The starting design is a 65-residue minibinder that lays a helix and a four-stranded sheet against a THUMP domain-containing protein from Candidatus Marsarchaeota.

Target sequence: MTGPAWLKSDEDLECEEPKAYVVVCSKAGKENSAFTEALDVLILSEAKPVLLKRTKTGGVFVFSISKDAAGRARALFKRGCAAISNVLYGEKVFTNMHELEGVLKSERVSIRIREKGDAFKDLQERSGSKASVLEVFEECAFLCTQKWV

Starting binder sequence: DIDDIFEGHFPVFEEIINANPDKSKLYMKLPNNLWAYYDRDKGTLTAYKLIDDELYVRRYKLVKQ

Modelled complex:
């Protein structure tokens, strides 16, 4: 039985929506609180969050969200978060260095390496715009183009 | 066994939904990292449970009677 008689599973609900990505950084020592606080915001926003990454320390995490929910999510994050120090938003993810060649030519894009891995082993951290940040993980990199918090 | 994660919570979801007939959208936050979002206009319920850094999600449609 997959649920009560008044409900049935709907496997088609989550495919086909445009996706965006939110990178969240916790305040030091508040990693678990930040994690649930971000989920509260995203679920209340009807953003349909999916957890894509959480660093080993637990202090940086990435959700995919429904792009249509971005405005609501931004507004709720900006009203204040007790445990979150930074929220970045973007619409692009990359899985190899070749895909990044165009992005890397822009000197304005900051590069933050959160996890080392073979896919992006030749990347080095660099400072640029605080609102244009490539957040790099072991097997994927997220280009963030807005700073919400 | 994903269905077992949510099975015991459906009576609570139903109670909250029925107690709020005038609200078209219901955000529900319950103890132990359990959430649900009900959209009355679409007849959809999305349930979320966080267990050991894994977020479990199930989506449902209202069965018409």
């Amino acid at each position: 039985m997959t649920g009560p008689a008044w409900l049935k599973s709907d496997e088609d609900l989550e495919c086909e929506e445009p996706k965006a990505y939110v990178v969240v950084c916790s305040k030091a020592g508040k990693e678990n609180s930040a994690f649930t606080e971000a989920l509260d915001v995203l679920i209340l926003s009807e953003a349909k969050p999916v957890l894509l990454k959480r660093t080993k320390t637990g202090g940086v995490f990435v959700f995919s969200i429904s792009k249509d929910a971005a405005g609501r999510a931004r507004a709720l994050f900006k009203r204040g978060c007790a445990a979150i120090s930074n929220v970045l938003y973007g619409e692009k993810v990359f899985t190899n260095m070749h895909e990044l060649e165009g992005v890397l030519k822009s000197e304005r894009v900051s590069i933050r390496i959160r996890e080392k891995g073979d896919a992006f082993k030749d990347l080095q951290e660099r400072s640029g715009s605080k609102a244009s940040v490539l957040e790099v993980f072991e097997e994927c990199a997220f280009l963030c183009t807005q700073k919400w918090v | 066994d994903i269905d077992d994660i949510f099975e015991g919570h459906f009576p609570v979801f139903e109670e909250i939904i029925n107690a709020n007939p005038d609200k078209s959208k219901l955000y529900m936050k319950l103890p132990n990292n359990l959430w649900a979002y009900y959209d009355r206009d679409k007849g959809t319920l999305t349930a979320y449970k966080l267990i050991d850094d894994e977020l479990y999600v199930r989506r449902y449609k209202l069965v018409k009677q």

The binder's helix meets target Trp6, and its fourth strand forms backbone hydrogen bonds with the target's N-terminal segment. The face of its sheet covers a target helix bearing Phe35, Leu39, Asp40, Ile43 and Leu44. All structures and binding outcomes here are computed, not measured. Each trial makes one or more swaps in the parent sequence, the best binder design so far, and is compared with it.

Under D4E/W35R, predicted affinity rises. Binder position 4 has no steady target contact either way. On the second strand, Trp35 lay against target Leu39 and Ile43 and hydrogen-bonded to Asp40, whereas Arg35 forms a salt bridge with that acid. The pose shifts, bringing binder Asp3 to target Lys8 and binder Phe10 to target Trp6. Charge pairing may help, though neither swap is tested alone. Both enter the parent sequence.

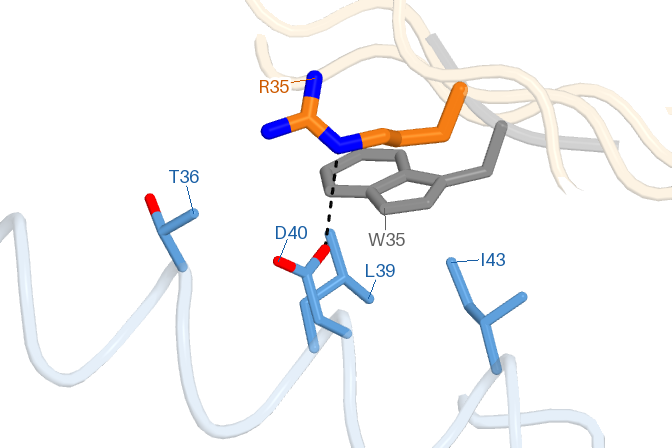
W35R (old side chain gray, new orange) with target Thr36, Leu39, Asp40 and Ile43 (blue). These views use one predicted model apiece and draw its polar contacts as dashes; the text goes by what most predictions agree on, which may be fewer bonds.

Versus the parent sequence, Y37P/K61V is probably a much weaker binder. Binder Tyr37 touched target Ile43 and hydrogen-bonded to Glu46, while binder Lys61 made a backbone bond with target Leu7. The variant cannot be placed reliably. Proline lacks an amide hydrogen and may disrupt the second strand, but the two effects cannot be separated.

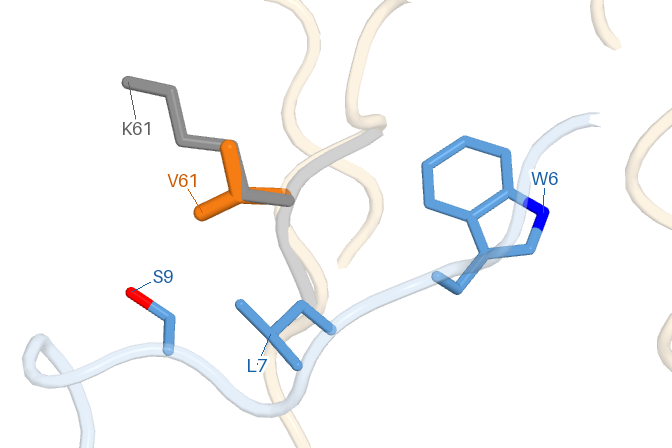
K61V, overlaid on the parent's pose, with target Trp6, Leu7 and Ser9.

K25M is judged far worse in predicted binding. Lys25, on the binder's first strand, formed a salt bridge with target Glu46. Methionine is similarly long but uncharged, and no dependable pose emerges, suggesting that the charge matters.

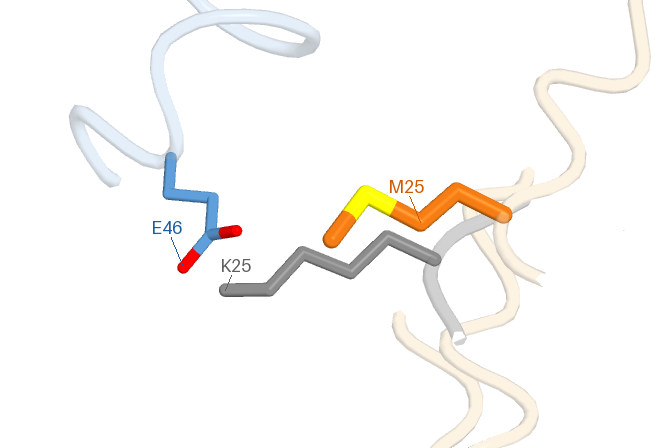
K25M with target Glu46.

If the binder takes on L50F, its engagement will likely be impaired. Both side chains reach from the third strand to target Phe35, so the contacts do not explain the decline. The ring may simply be too bulky.

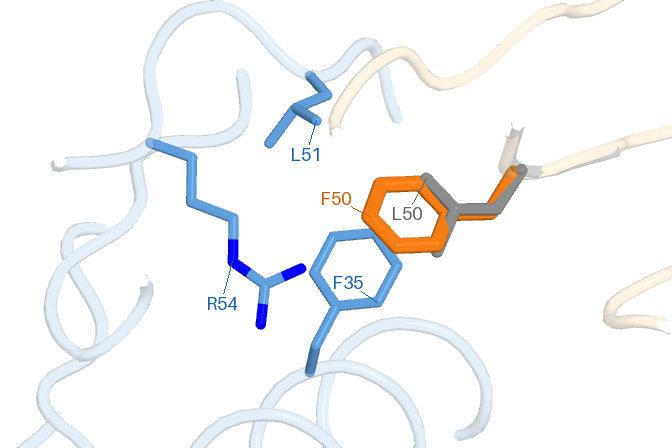
L50F with target Phe35, Leu51 and Arg54.

The predicted outcome for E14F is a large loss. Glu14, in the binder's helix, rested against target Trp6 and hydrogen-bonded to it. Phenylalanine cannot supply that bond, which may be why the variant finds no convincing placement.

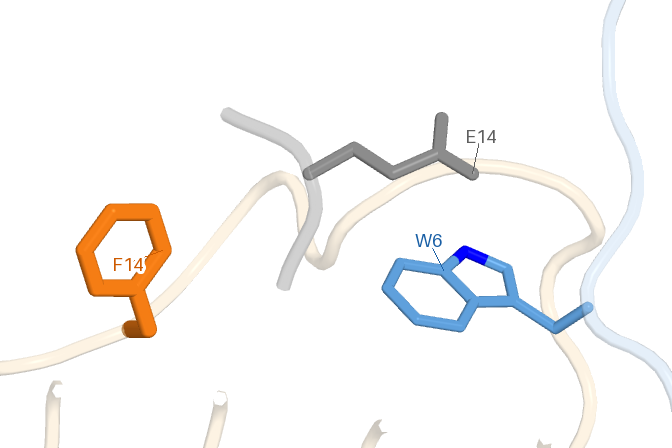
E14F, overlaid on the parent's pose, with target Trp6.

With Y27F, modelled binding gets better. The binder's first-strand ring gives up its hydrogen bond to target Asp40 but still lies against Asp40, Ile43 and Leu44. The hydroxyl seems dispensable, perhaps because a wholly nonpolar ring is easier to bury beside isoleucine and leucine. Phe27 is carried forward.

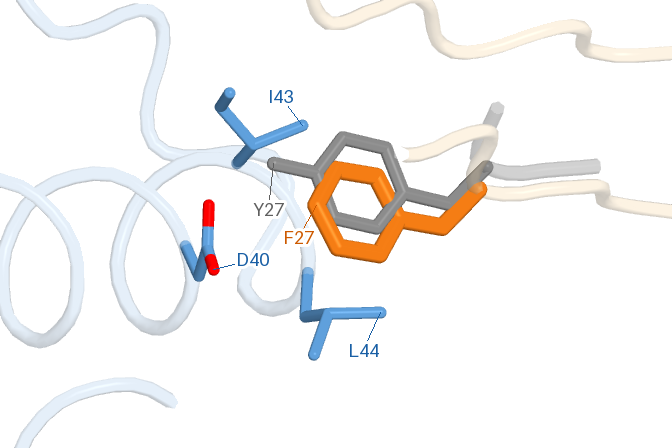
Y27F with target Asp40, Ile43 and Leu44.

Under F10S, predicted affinity falls steeply. Phe10 in the binder's helix leaned on target Trp6, and the small serine makes no steady contact. Binder Tyr38 and Leu45 also lose Trp6, and the salt bridge from binder Asp3 to target Lys8 disappears. Phe10 apparently holds together a pocket around the tryptophan.

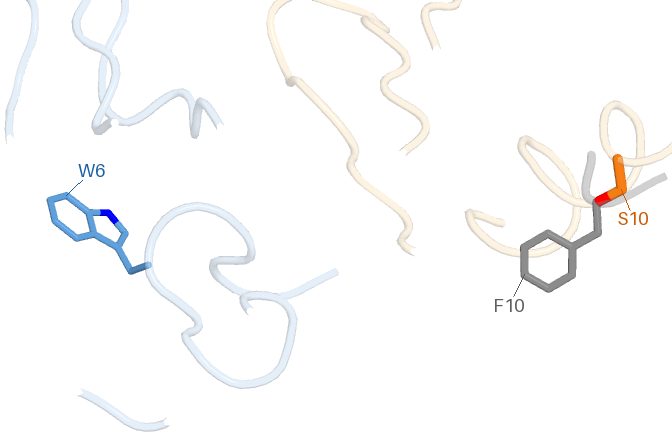
F10S with target Trp6.

The L50D variant is probably a far weaker binder than its parent. A carboxylate replaces the leucine that met target Phe35, and the complex is no longer modelled with confidence. Taken with L50F, this suggests a site that prefers a nonpolar side chain of moderate size.

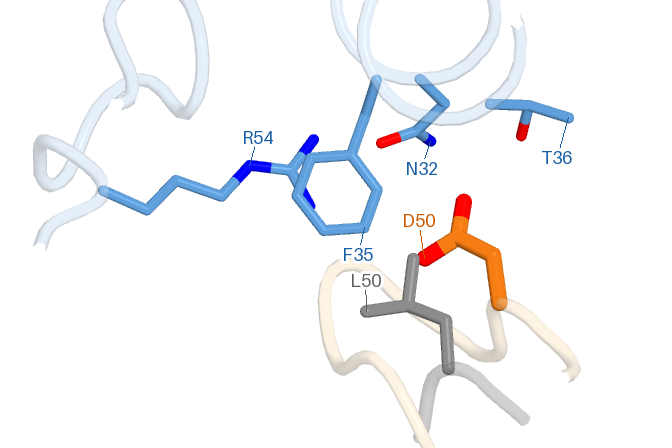
L50D with target Asn32, Phe35, Thr36 and Arg54.

For Y60Q, computed binding is judged much worse. Tyr60, on the binder's fourth strand, lay against target Trp6 and Lys8, while glutamine holds neither steadily. The pose moves, and binder Phe10 and Glu14 lose their links to Trp6. The broad ring probably helps seat this target segment.

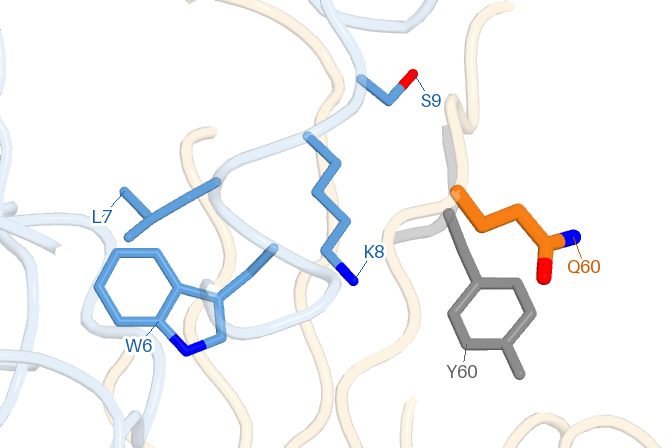
Y60Q with target Trp6, Leu7, Lys8 and Ser9.

If the binder takes on F27H, engagement will likely be severely impaired. Histidine keeps a ring where Phe27 covered target Asp40, Ile43 and Leu44, yet its placement is uncertain. A smaller, more polar ring presumably suits this largely hydrophobic patch poorly.

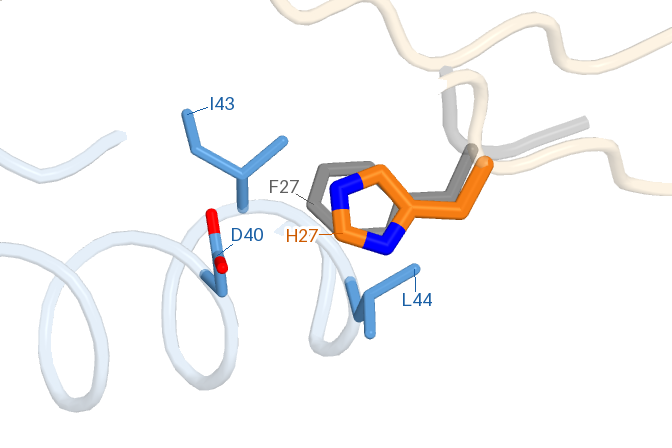
F27H with target Asp40, Ile43 and Leu44.

The computed outcome for Y48L is a heavy loss. Tyr48, on the binder's third strand, spanned target Ile43 and Pro49, but leucine reaches only Ile43. Binder Lys25 also sits less closely against target Glu46. Hydrophobicity alone seems insufficient without the ring's reach.

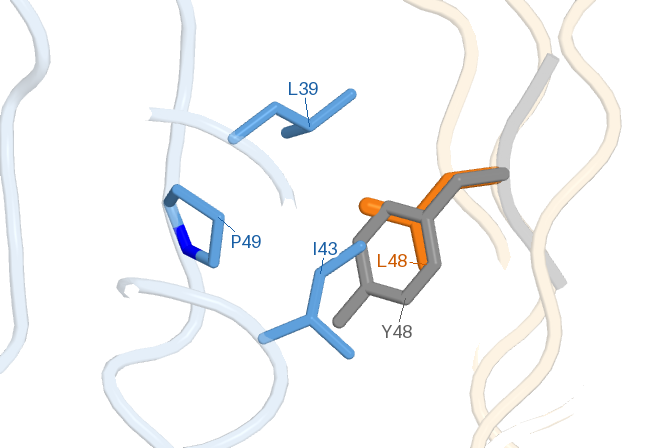
Y48L with target Leu39, Ile43 and Pro49.

With L45H/V63A, predicted binding gets much worse. Binder Leu45 touched target Trp6 from the third strand, while Val63, in the binder's tail, touched target Ala5 and Leu7 and made a backbone bond to Ala5. No reliable pose results. Added polarity beside Trp6 or lost nonpolar surface in the tail could be responsible.

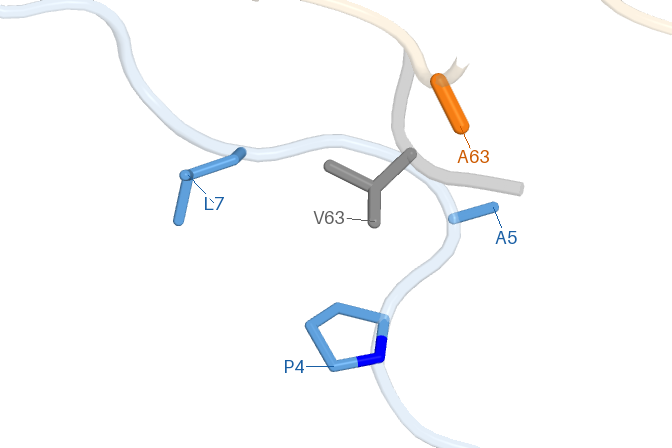
V63A, overlaid on the parent's pose, with target Pro4, Ala5 and Leu7.

Under K25R, modelled affinity drops sharply. Arginine retains the salt bridge to target Glu46 but not lysine's snug side-chain contact, while binder Phe10 picks up target Pro4. These small differences hardly explain so large a drop. Together with K25M, they suggest that both lysine's charge and its shape count.

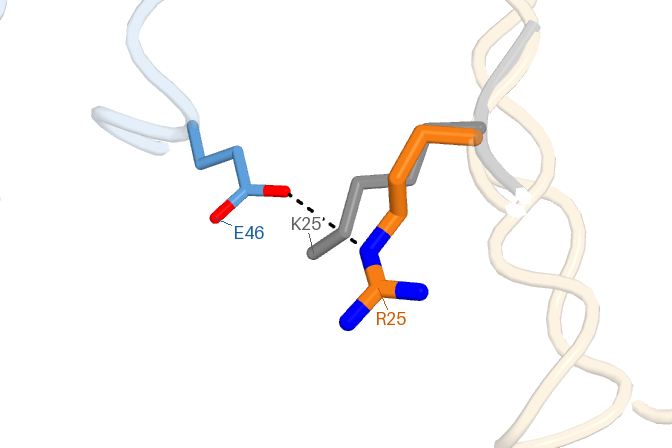
K25R with target Glu46.

Versus the parent sequence, R35N/D53E is probably the weaker binder. Binder Asn35 loses arginine's salt bridge to target Asp40 and its contact with Ile43. In a binder loop, Glu53 only grazes target Leu51 and Arg54, where Asp53 paired with Arg54. Binder Lys42 also replaces Lys25 as the partner of target Glu46. Either swap could account for the decline.

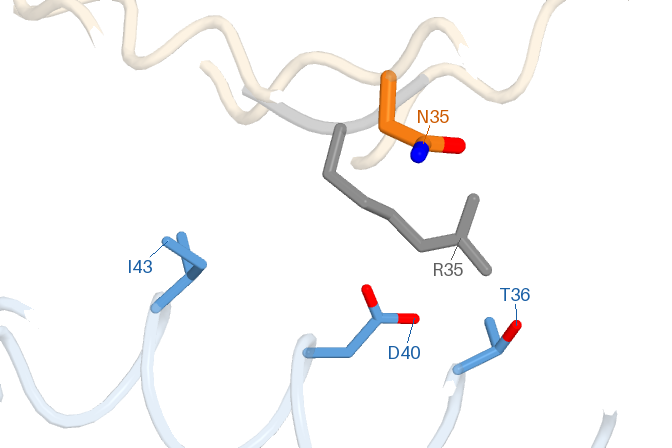
R35N with target Thr36, Asp40 and Ile43.

F27D/V57I is judged far worse in predicted binding. Binder Val57, on the fourth strand, only brushed target Leu13, whereas Phe27 covered target Asp40, Ile43 and Leu44. The variant has no trustworthy pose. An acid facing Asp40 and nonpolar residues is the likelier cause, consistent with F27H, although it is not isolated.

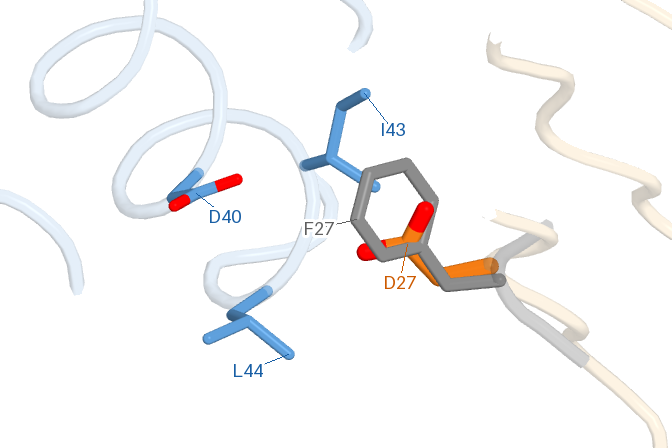
F27D with target Asp40, Ile43 and Leu44.

If the binder takes on Y38Q/Y60F, engagement will likely suffer. On the second strand, Gln38 loses tyrosine's contact with target Trp6. Binder Phe60 meets target Leu7, Lys8 and Ser9 instead of Trp6 and Lys8, and binder Phe10 and Leu45 also leave Trp6. The tryptophan pocket appears to come apart, through either swap or both.

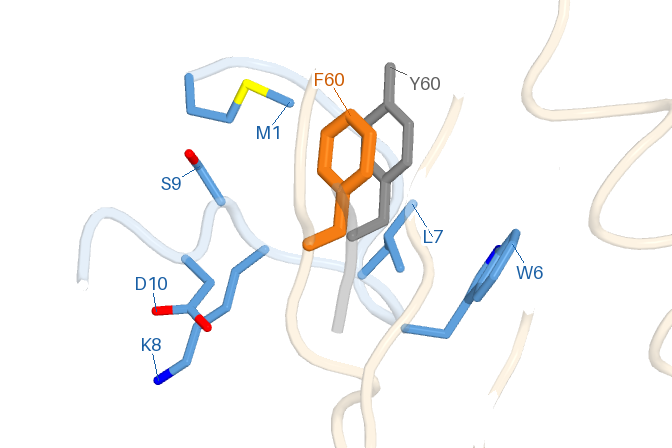
Y60F with target Trp6, Leu7, Lys8 and Ser9.

The predicted outcome for Y60S/V63A is a loss. Binder Ser60 no longer holds target Trp6 and Lys8, and Ala63 lets go of target Ala5 and Leu7. The pose shifts, separating binder Phe10 and Glu14 from Trp6. This again points to a role for Tyr60, but the contacts do not explain why the loss is milder than with Y60Q.

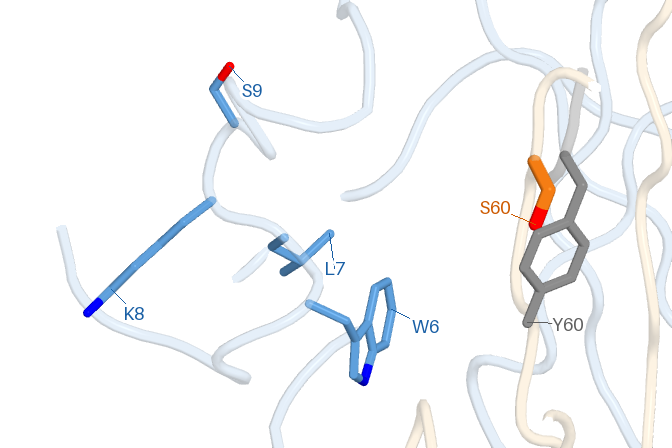
Y60S with target Trp6, Leu7, Lys8 and Ser9.

With E14R/D39L, binding is expected to get far worse. Leu39 removes a second-strand binder acid that sat near the like charge of target Glu46, while Arg14 replaces the glutamate that hydrogen-bonded to target Trp6. No credible pose is found. As with E14F, losing that acceptor may be costly, though Leu39 could contribute.

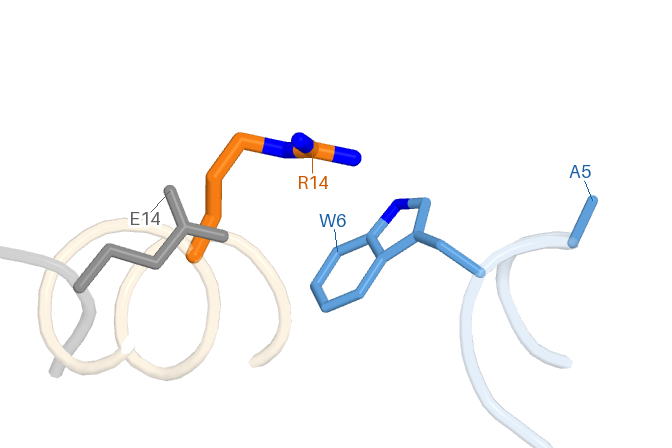
E14R, overlaid on the parent's pose, with target Ala5 and Trp6.

Under N33L, predicted affinity moves upward. Asn33, in a binder loop, scarcely reached target Thr36, whereas leucine nestles against Phe35, Thr36 and Leu39. Binder Arg59 also gains a salt bridge to target Asp12. The swap plausibly extends nonpolar coverage along the target helix, and it is kept.

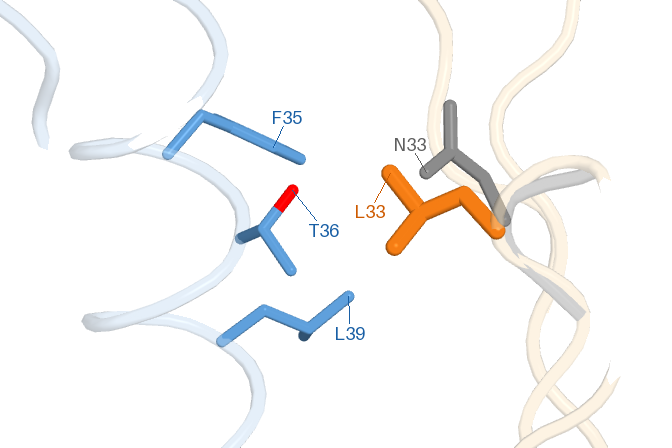
N33L with target Phe35, Thr36 and Leu39.

The best design overall carries D4E/Y27F/N33L/W35R. It is predicted to bind far better than the start, with a confidently modelled interface.

Final binder sequence: DIDEIFEGHFPVFEEIINANPDKSKLFMKLPNLLRAYYDRDKGTLTAYKLIDDELYVRRYKLVKQ

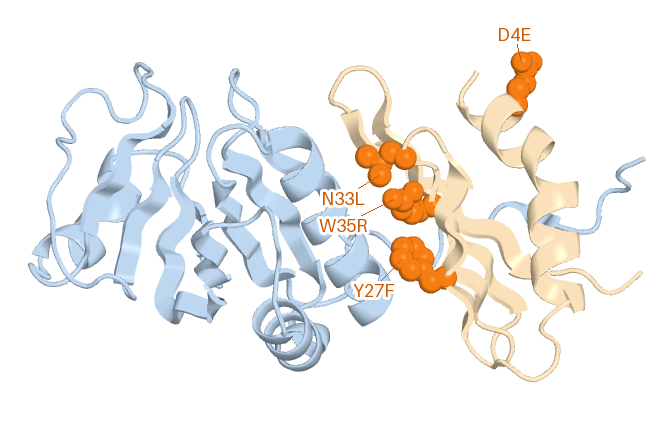
The final complex, with the target pale blue, the binder pale orange and side chains that differ from the start as orange spheres.

The predictions favor a binder that encloses target Trp6 while covering the nearby target helix. Around Trp6, they favor aromatic binder residues at 10 and 60 and a hydrogen-bond acceptor, glutamate, at 14. Binder Tyr38 and Leu45 complete this pocket, and the fourth strand pairs with the target backbone alongside. Over the helix, they favor nonpolar Phe27 against target Ile43 and Leu44, a tyrosine at 48 long enough to reach target Pro49, and leucines at 33 and 50 beside target Phe35. The preferred charge pairs are binder Lys25 with target Glu46 and, on evidence from combined swaps only, binder Arg35 with target Asp40 and binder Asp53 with target Arg54. The predictions argue against shrinking the rings at 10, 48 and 60, placing histidine or an acid at 27, adding bulk or an acid at 50, and replacing Glu14 or Lys25, even when the latter keeps its charge.